Researcher: The target is the uncharacterized protein YML108W from Saccharomyces cerevisiae: SKSNTYRMLVLLEDDTKINKEDEKFLKGKPGKMHEFVDELILPFNVDELDELNTWFDKFDAEICIPNEGHIKYEISSDGLIVLMLDKEIEEVVEKVKKFVEENN

The starting design is a 68-residue minibinder: QRLRMKRVRIFIFPFEPEGALSWTSVEIPDDVELSEEEIERIIERALREGGYEDLIDNFDYAVKVEPV

The two are predicted to dock like this:
Amino acid sequence: SKSNTYRMLVLLEDDTKINKEDEKFLKGKPGKMHEFVDELILPFNVDELDELNTWFDKFDAEICIPNEGHIKYEISSDGLIVLMLDKEIEEVVEKVKKFVEENN
Amino acid sequence: QRLRMKRVRIFIFPFEPEGALSWTSVEIPDDVELSEEEIERIIERALREGGYEDLIDNFDYAVKVEPV
């Protein structure tokens, strides 16, 4: 179905700020659940990386650079893109959705 | 109309420096909720079965719930 197209997961980063200096060991693990906001389907097959990169050049200029330091993303080879935004810029989520909508 | 199911999709990703982006899912009754502890146990099982034991304490995750 849609598994052969790029999909963007939009997450909000929940940074605890607590680092390992405290050396507190909790039974369990450091795994953290990020707040899921949306899953956006991009108009590129997984074999259309060049087209995706061109799209991302524009995305980077319009969304990421203006919010430098508060957004990061990773692209996996199986077509999943993870976009993490700081909760402080949660309003940028709507700009992301609009960008995807207008550039499909 | 008796038993409605939902799919809990779990996206598993190690945060830097490396690892595989992976996901799993479970189908549960619509009126059931999984705690974070229960989800983390599902993830750990999936990681062990997939051969990613070294990620057991080095992953983050996100969850999407959708109708079946």

Where does it sit?

Modeller: On the target's sheet. Binder Tyr61 pairs backbones with target Lys32 and His34, while binder Phe11, Phe13, Phe15 and Leu21 cover a hydrophobic patch including target Leu9, Leu11, Leu80, Val82 and Met84. All structures and binding outcomes here are computed predictions, not experimental findings.

Researcher: The first round changes the binder's proline 14 to serine and valine 63 to isoleucine. Does it bind less well?

Modeller: No, it is predicted to bind far better, and becomes the incumbent. Ile63 rests against target Met33, which valine only grazes. Ser14 makes no lasting contact, but neighbouring Phe15 gains target Lys72 and Tyr73. A freer loop or the larger side chain could be responsible.

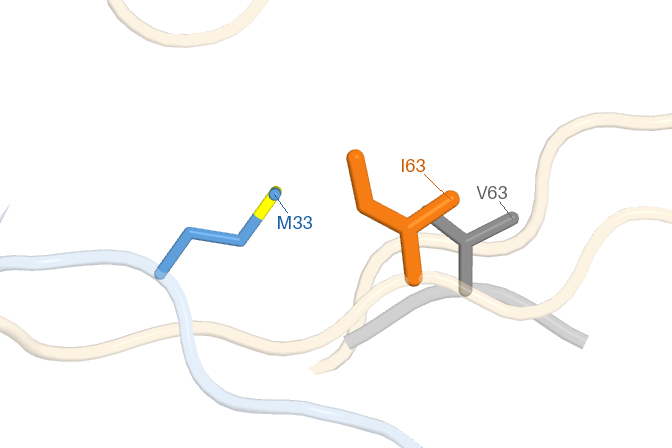
Valine 63 to isoleucine beside target Met33, with the old side chain gray, the new orange and the target blue. Only one of the repeated predictions is pictured each time, with dashes for its possible hydrogen bonds; only those that persist from model to model count as bonds in the text.

Researcher: Does leucine 21 to histidine, with glutamate 36 to serine, favour binding?

Modeller: It disfavours predicted binding. His21 hydrogen-bonds to target Ser76 and Asp78 but loses leucine's packing against Glu74, Ile75 and Val82. Ser36 meets target Phe25, and the binder shifts. The new polar contacts apparently fail to compensate.

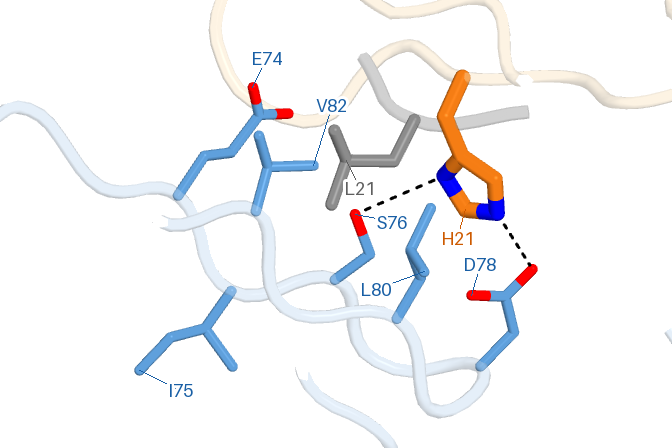
Leucine 21 to histidine, near target Ser76, Asp78 and Leu80.

Researcher: Leucine 21 to lysine and aspartate 57 to tryptophan: better, worse or a tie?

Modeller: Worse, by prediction. Lys21 forms a salt bridge with target Glu74 but leaves Ile75 and Val82, while Trp57's backbone bonds to target Lys24. Charge may suit this greasy patch poorly, though neither change is tested alone.

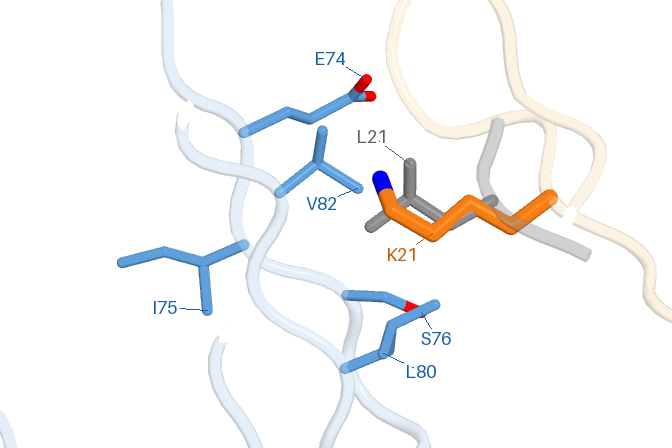
Leucine 21 to lysine, near target Glu74, Ser76 and Leu80.

Researcher: How would glutamate 40 to leucine change engagement?

Modeller: It probably weakens modelled engagement. Leucine reaches target Gly31, where glutamate has no stable partner, but binder Phe11 loses target Phe36 and binder Leu21 loses target Glu74, perhaps outweighing that gain.

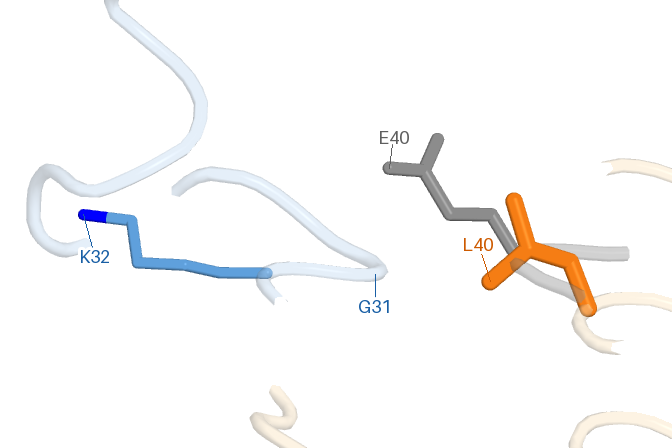
Glutamate 40 to leucine, beside target Gly31 and Lys32.

Researcher: With phenylalanine 15 to glutamine, glycine 19 to tyrosine and leucine 21 to isoleucine, does it bind less well?

Modeller: Yes, far less well in the prediction, with no reliable placement. The incumbent's Phe15 spans target Lys72, Tyr73, Glu74, Val82 and Met84, so losing that ring is a plausible cause, though the other changes may contribute.

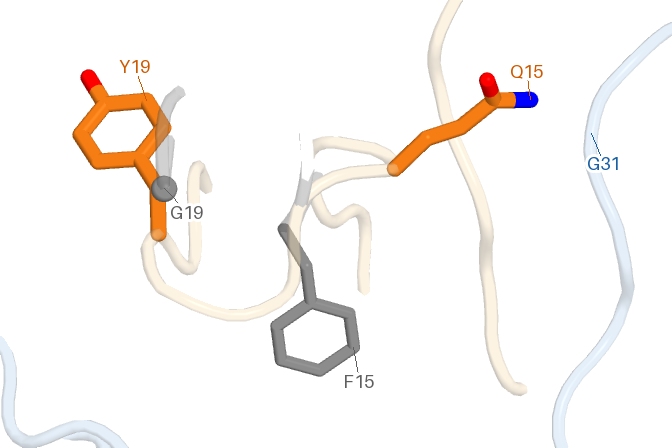
Phenylalanine 15 to glutamine and glycine 19 to tyrosine, with target Gly31 and the old binder overlaid on the new pose.

Researcher: Do leucine 21 to alanine, asparagine 58 to aspartate and lysine 64 to proline favour binding?

Modeller: They strongly disfavour predicted binding, leaving the pose uncertain. The incumbent's Lys64 lies against target Phe36 and pairs with Glu39. Proline removes that charge and a backbone hydrogen-bond donor, possibly distorting the binder's pairing strand.

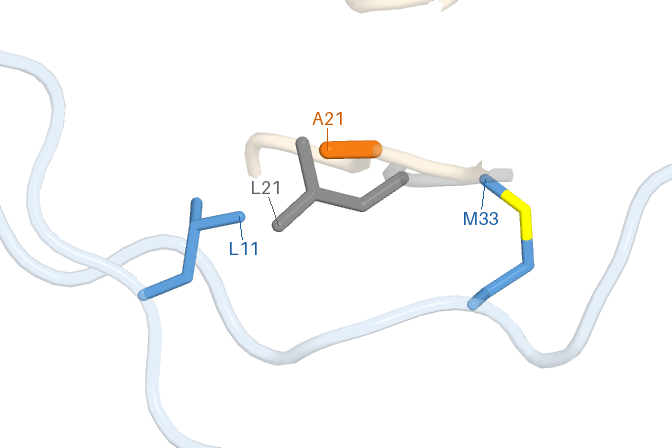
Leucine 21 to alanine, overlaid in the new pose, with target Leu11 and Met33.

Researcher: How would you tag glutamate 18 to proline, alanine 20 to valine and alanine 62 to histidine?

Modeller: Far worse, as computed, with no dependable pose. Of the original residues, only Ala62 consistently touches the target, at Leu11. Histidine may be too bulky there, or the loop changes may interfere.

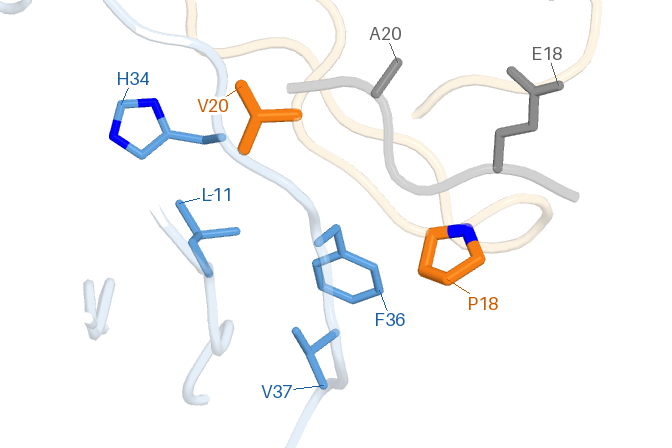
Alanine 20 to valine and glutamate 18 to proline, overlaid in the new pose, with target Leu11, His34 and Phe36.

Researcher: What do leucine 3 to glutamate, phenylalanine 15 to arginine and aspartate 60 to histidine do to engagement?

Modeller: They greatly weaken predicted engagement. In a shifted pose, Arg15 pairs with target Glu13 but approaches positive Lys72 and keeps only Met84 of the ring's partners. His60 retains target His34 and adds Lys32; position 3 stays clear. Lost aromatic packing is again a suspect.

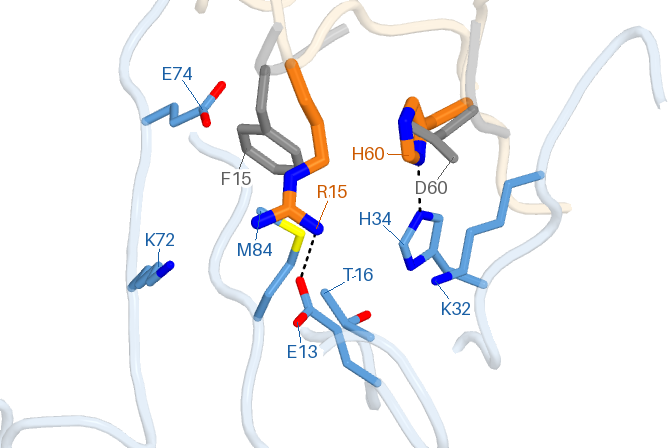
Phenylalanine 15 to arginine and aspartate 60 to histidine, overlaid in the new pose, with target Glu13, His34, Lys72 and Met84.

Researcher: Does glutamate 36 to asparagine, with glutamate 40 to aspartate, reduce binding?

Modeller: No, predicted binding is about the same, and the incumbent stays. Neither glutamate holds a regular contact. Asn36 now touches target Asn19 and Asp40 target Leu26, without evident benefit.

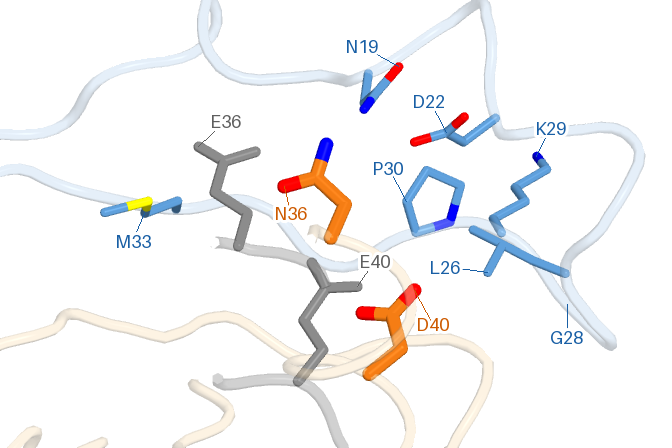
Glutamate 40 to aspartate and glutamate 36 to asparagine, near target Asn19 and Leu26.

Researcher: Does aspartate 60 to histidine alone favour or disfavour binding?

Modeller: It disfavours modelled binding. Histidine keeps the hydrogen bond to target His34 and adds others to the backbone of Leu26 and Gly28. But the binder moves, and its Phe15 loses target Lys72 and Tyr73. Local gains seem to cost packing elsewhere.

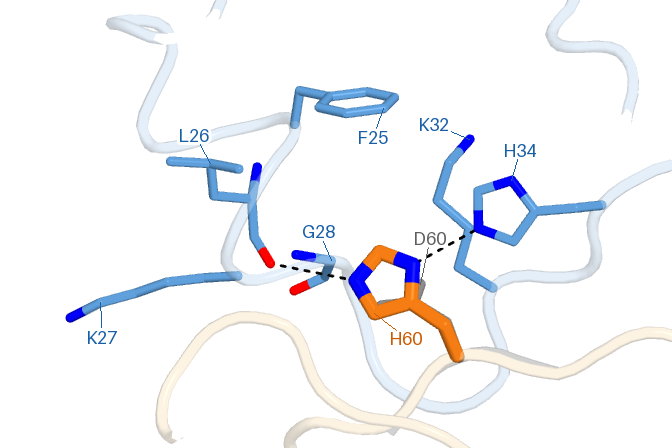
Aspartate 60 to histidine, overlaid in the new pose, with target Leu26, Gly28 and His34.

Researcher: Aspartate 60 to asparagine and lysine 64 to phenylalanine: better, worse or a tie?

Modeller: Far worse in the prediction, without a trustworthy pose. Both original residues make polar contacts, Asp60 with target His34 and Lys64 with target Glu39. Removing either charge could matter.

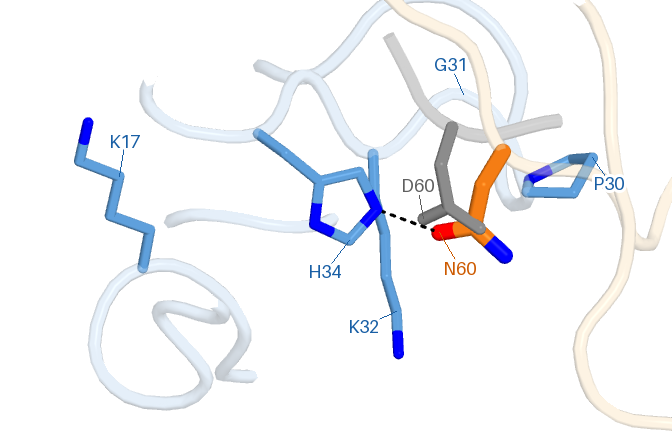
Aspartate 60 to asparagine, near target Lys32 and His34.

Researcher: How would tryptophan 23 to glutamate change engagement?

Modeller: It strengthens predicted engagement and is carried forward. Tryptophan has no consistent partner, whereas glutamate forms a salt bridge with target Arg7. That charge pairing is the likely reason.

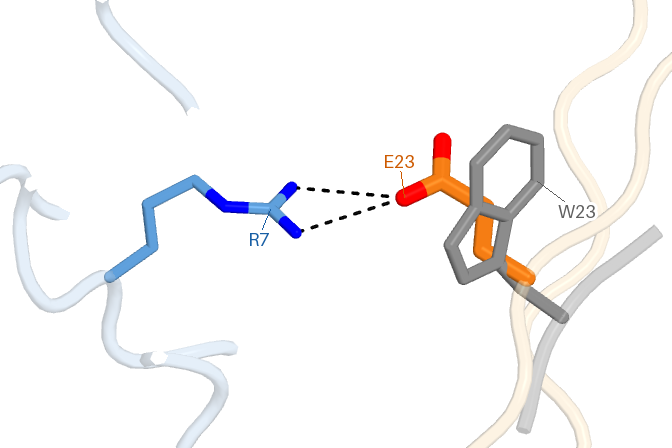
Tryptophan 23 to glutamate, beside target Arg7.

Researcher: With leucine 21 to alanine and serine 22 to phenylalanine, does it bind less well?

Modeller: Yes, predicted binding is far poorer and the placement unresolved. Leu21 covers target Glu74, Ser76, Leu80 and Val82 in the incumbent, while Ser22 has no regular partner. Trimming one while enlarging its neighbour may unsettle this stretch.

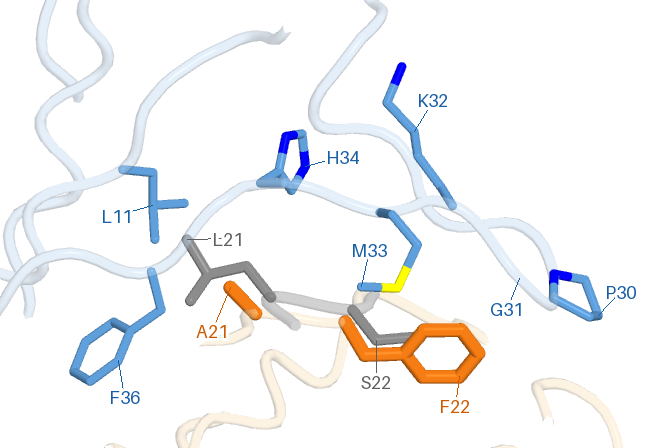
Leucine 21 to alanine and serine 22 to phenylalanine, overlaid in the new pose, with target Leu11, Met33 and His34.

Researcher: Do leucine 21 to alanine, asparagine 58 to aspartate and isoleucine 63 to tyrosine favour binding?

Modeller: They favour predicted binding, giving a new incumbent. Tyr63 settles against target Met33, which Ile63 by now only brushes. Ala21 keeps just target Leu80, and position 58 remains unengaged. The same two changes accompany proline 64 earlier, which points to proline in that loss, although the backgrounds differ.

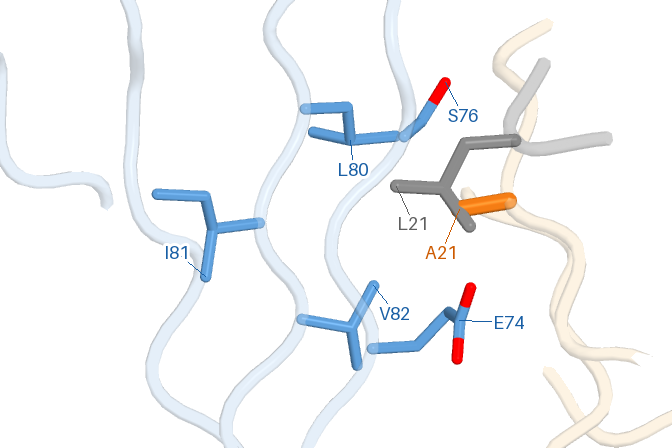
Leucine 21 to alanine, near target Glu74, Leu80 and Val82.

Researcher: What tag fits proline 17 to arginine with tyrosine 63 to leucine?

Modeller: A predicted tie, so neither is kept. Leucine preserves the contact with target Met33. Arg17, unlike proline, skims target Glu74, which gains a bond to binder Gly19's backbone, but binder Phe13 loses target Met84. These effects may cancel.

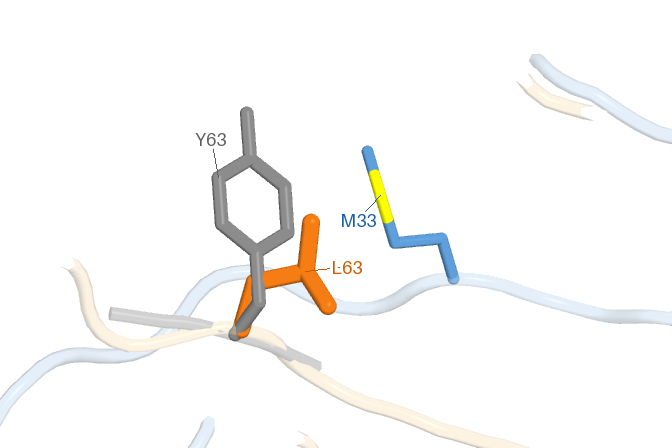
Tyrosine 63 to leucine, beside target Met33.

Researcher: How would proline 17 to arginine with glycine 50 to arginine affect engagement?

Modeller: It slightly strengthens modelled engagement, and both are kept. Arg17 hardly reaches target Glu74, and position 50 has no lasting contact before or after. However, the backbones of binder Gly19, Ala20 and Ala21 now hydrogen-bond to that glutamate, perhaps because removing proline lets the loop adjust.

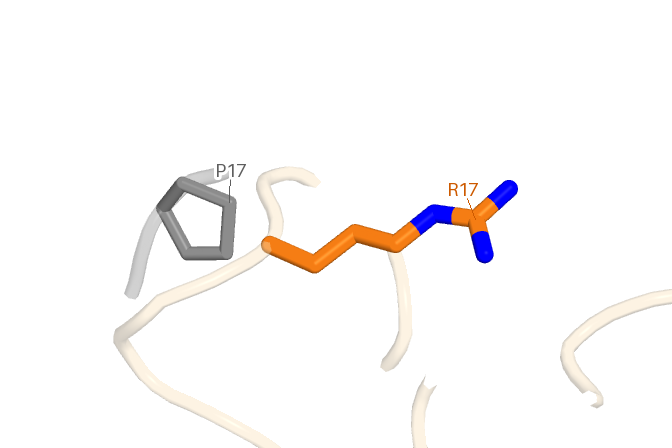
Proline 17 to arginine, overlaid in the new pose, with no target residue near enough to draw.

Researcher: Does tyrosine 63 to leucine alone bind less well than this incumbent?

Modeller: No, about as well by prediction, so tyrosine stays. Both side chains lie against target Met33, suggesting that hydrophobic contact there needs no aromatic ring.

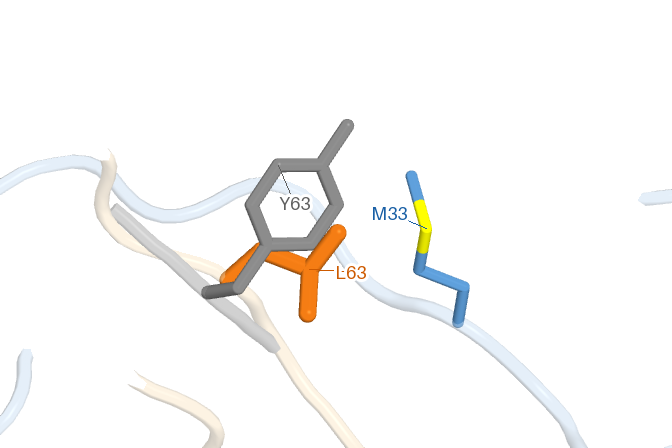
Tyrosine 63 to leucine, with target Met33.

Researcher: Do glutamate 23 to glutamine and glutamate 37 to glutamine favour binding?

Modeller: They disfavour predicted binding. Gln23 loses the salt bridge to target Arg7, and binder Ala20 and Ala21 lose their bonds to target Glu74. Position 37 is unengaged either way, making the charge at 23 the likelier cause.

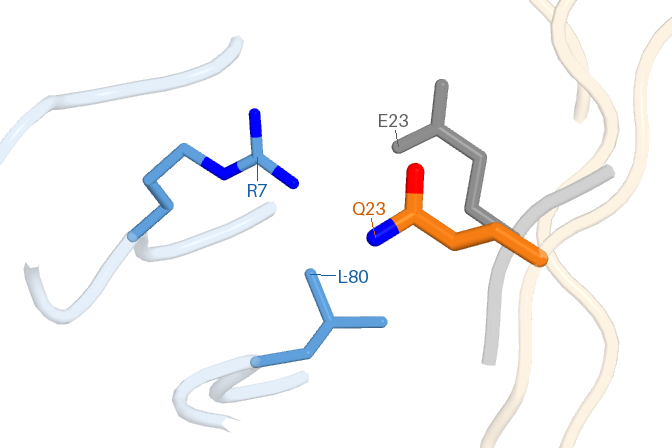
Glutamate 23 to glutamine, near target Arg7 and Leu80.

Researcher: Which design ranks best overall?

Modeller: The one from round sixteen, predicted to bind far better than the start: QRLRMKRVRIFIFSFEREGAASETSVEIPDDVELSEEEIERIIERALRERGYEDLIDDFDYAYKVEPV

It differs from the start by Ser14, Arg17, Ala21, Glu23, Arg50, Asp58 and Tyr63, and its interface is modelled with confidence.

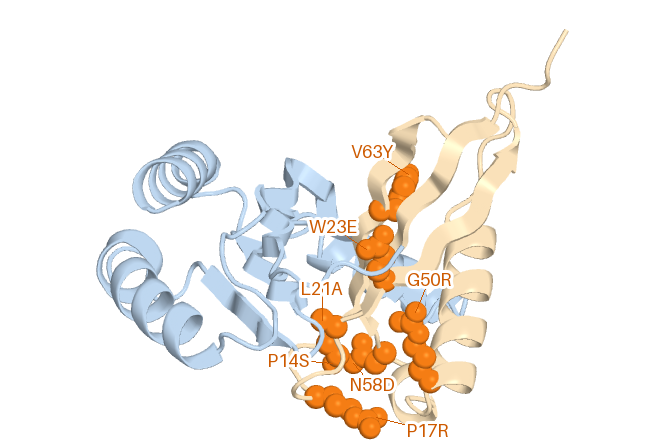
The final complex, with the target pale blue, the binder pale orange and side chains differing from the start as orange spheres.

Researcher: What does this target want from a binder?

Modeller: The predictions favour a strand paired with the target's edge through the backbones of binder Phe59 and Tyr61. Along it, they favour Asp60 against target His34, a small Ala62 over target Leu11, tyrosine or leucine at 63 against target Met33, and Lys64 by target Phe36. Binder Phe11, Phe13 and Phe15 supply aromatic cover for the hydrophobic sheet. Around that core, they favour an acidic residue at binder position 23 facing target Arg7, and a loop offering its backbone to target Glu74.

They disfavour histidine at binder position 60. With less certainty, because those changes come in combinations, they also disfavour polar replacements for Phe15, histidine or lysine at 21, bulk at 22 or 62, and proline or phenylalanine at 64.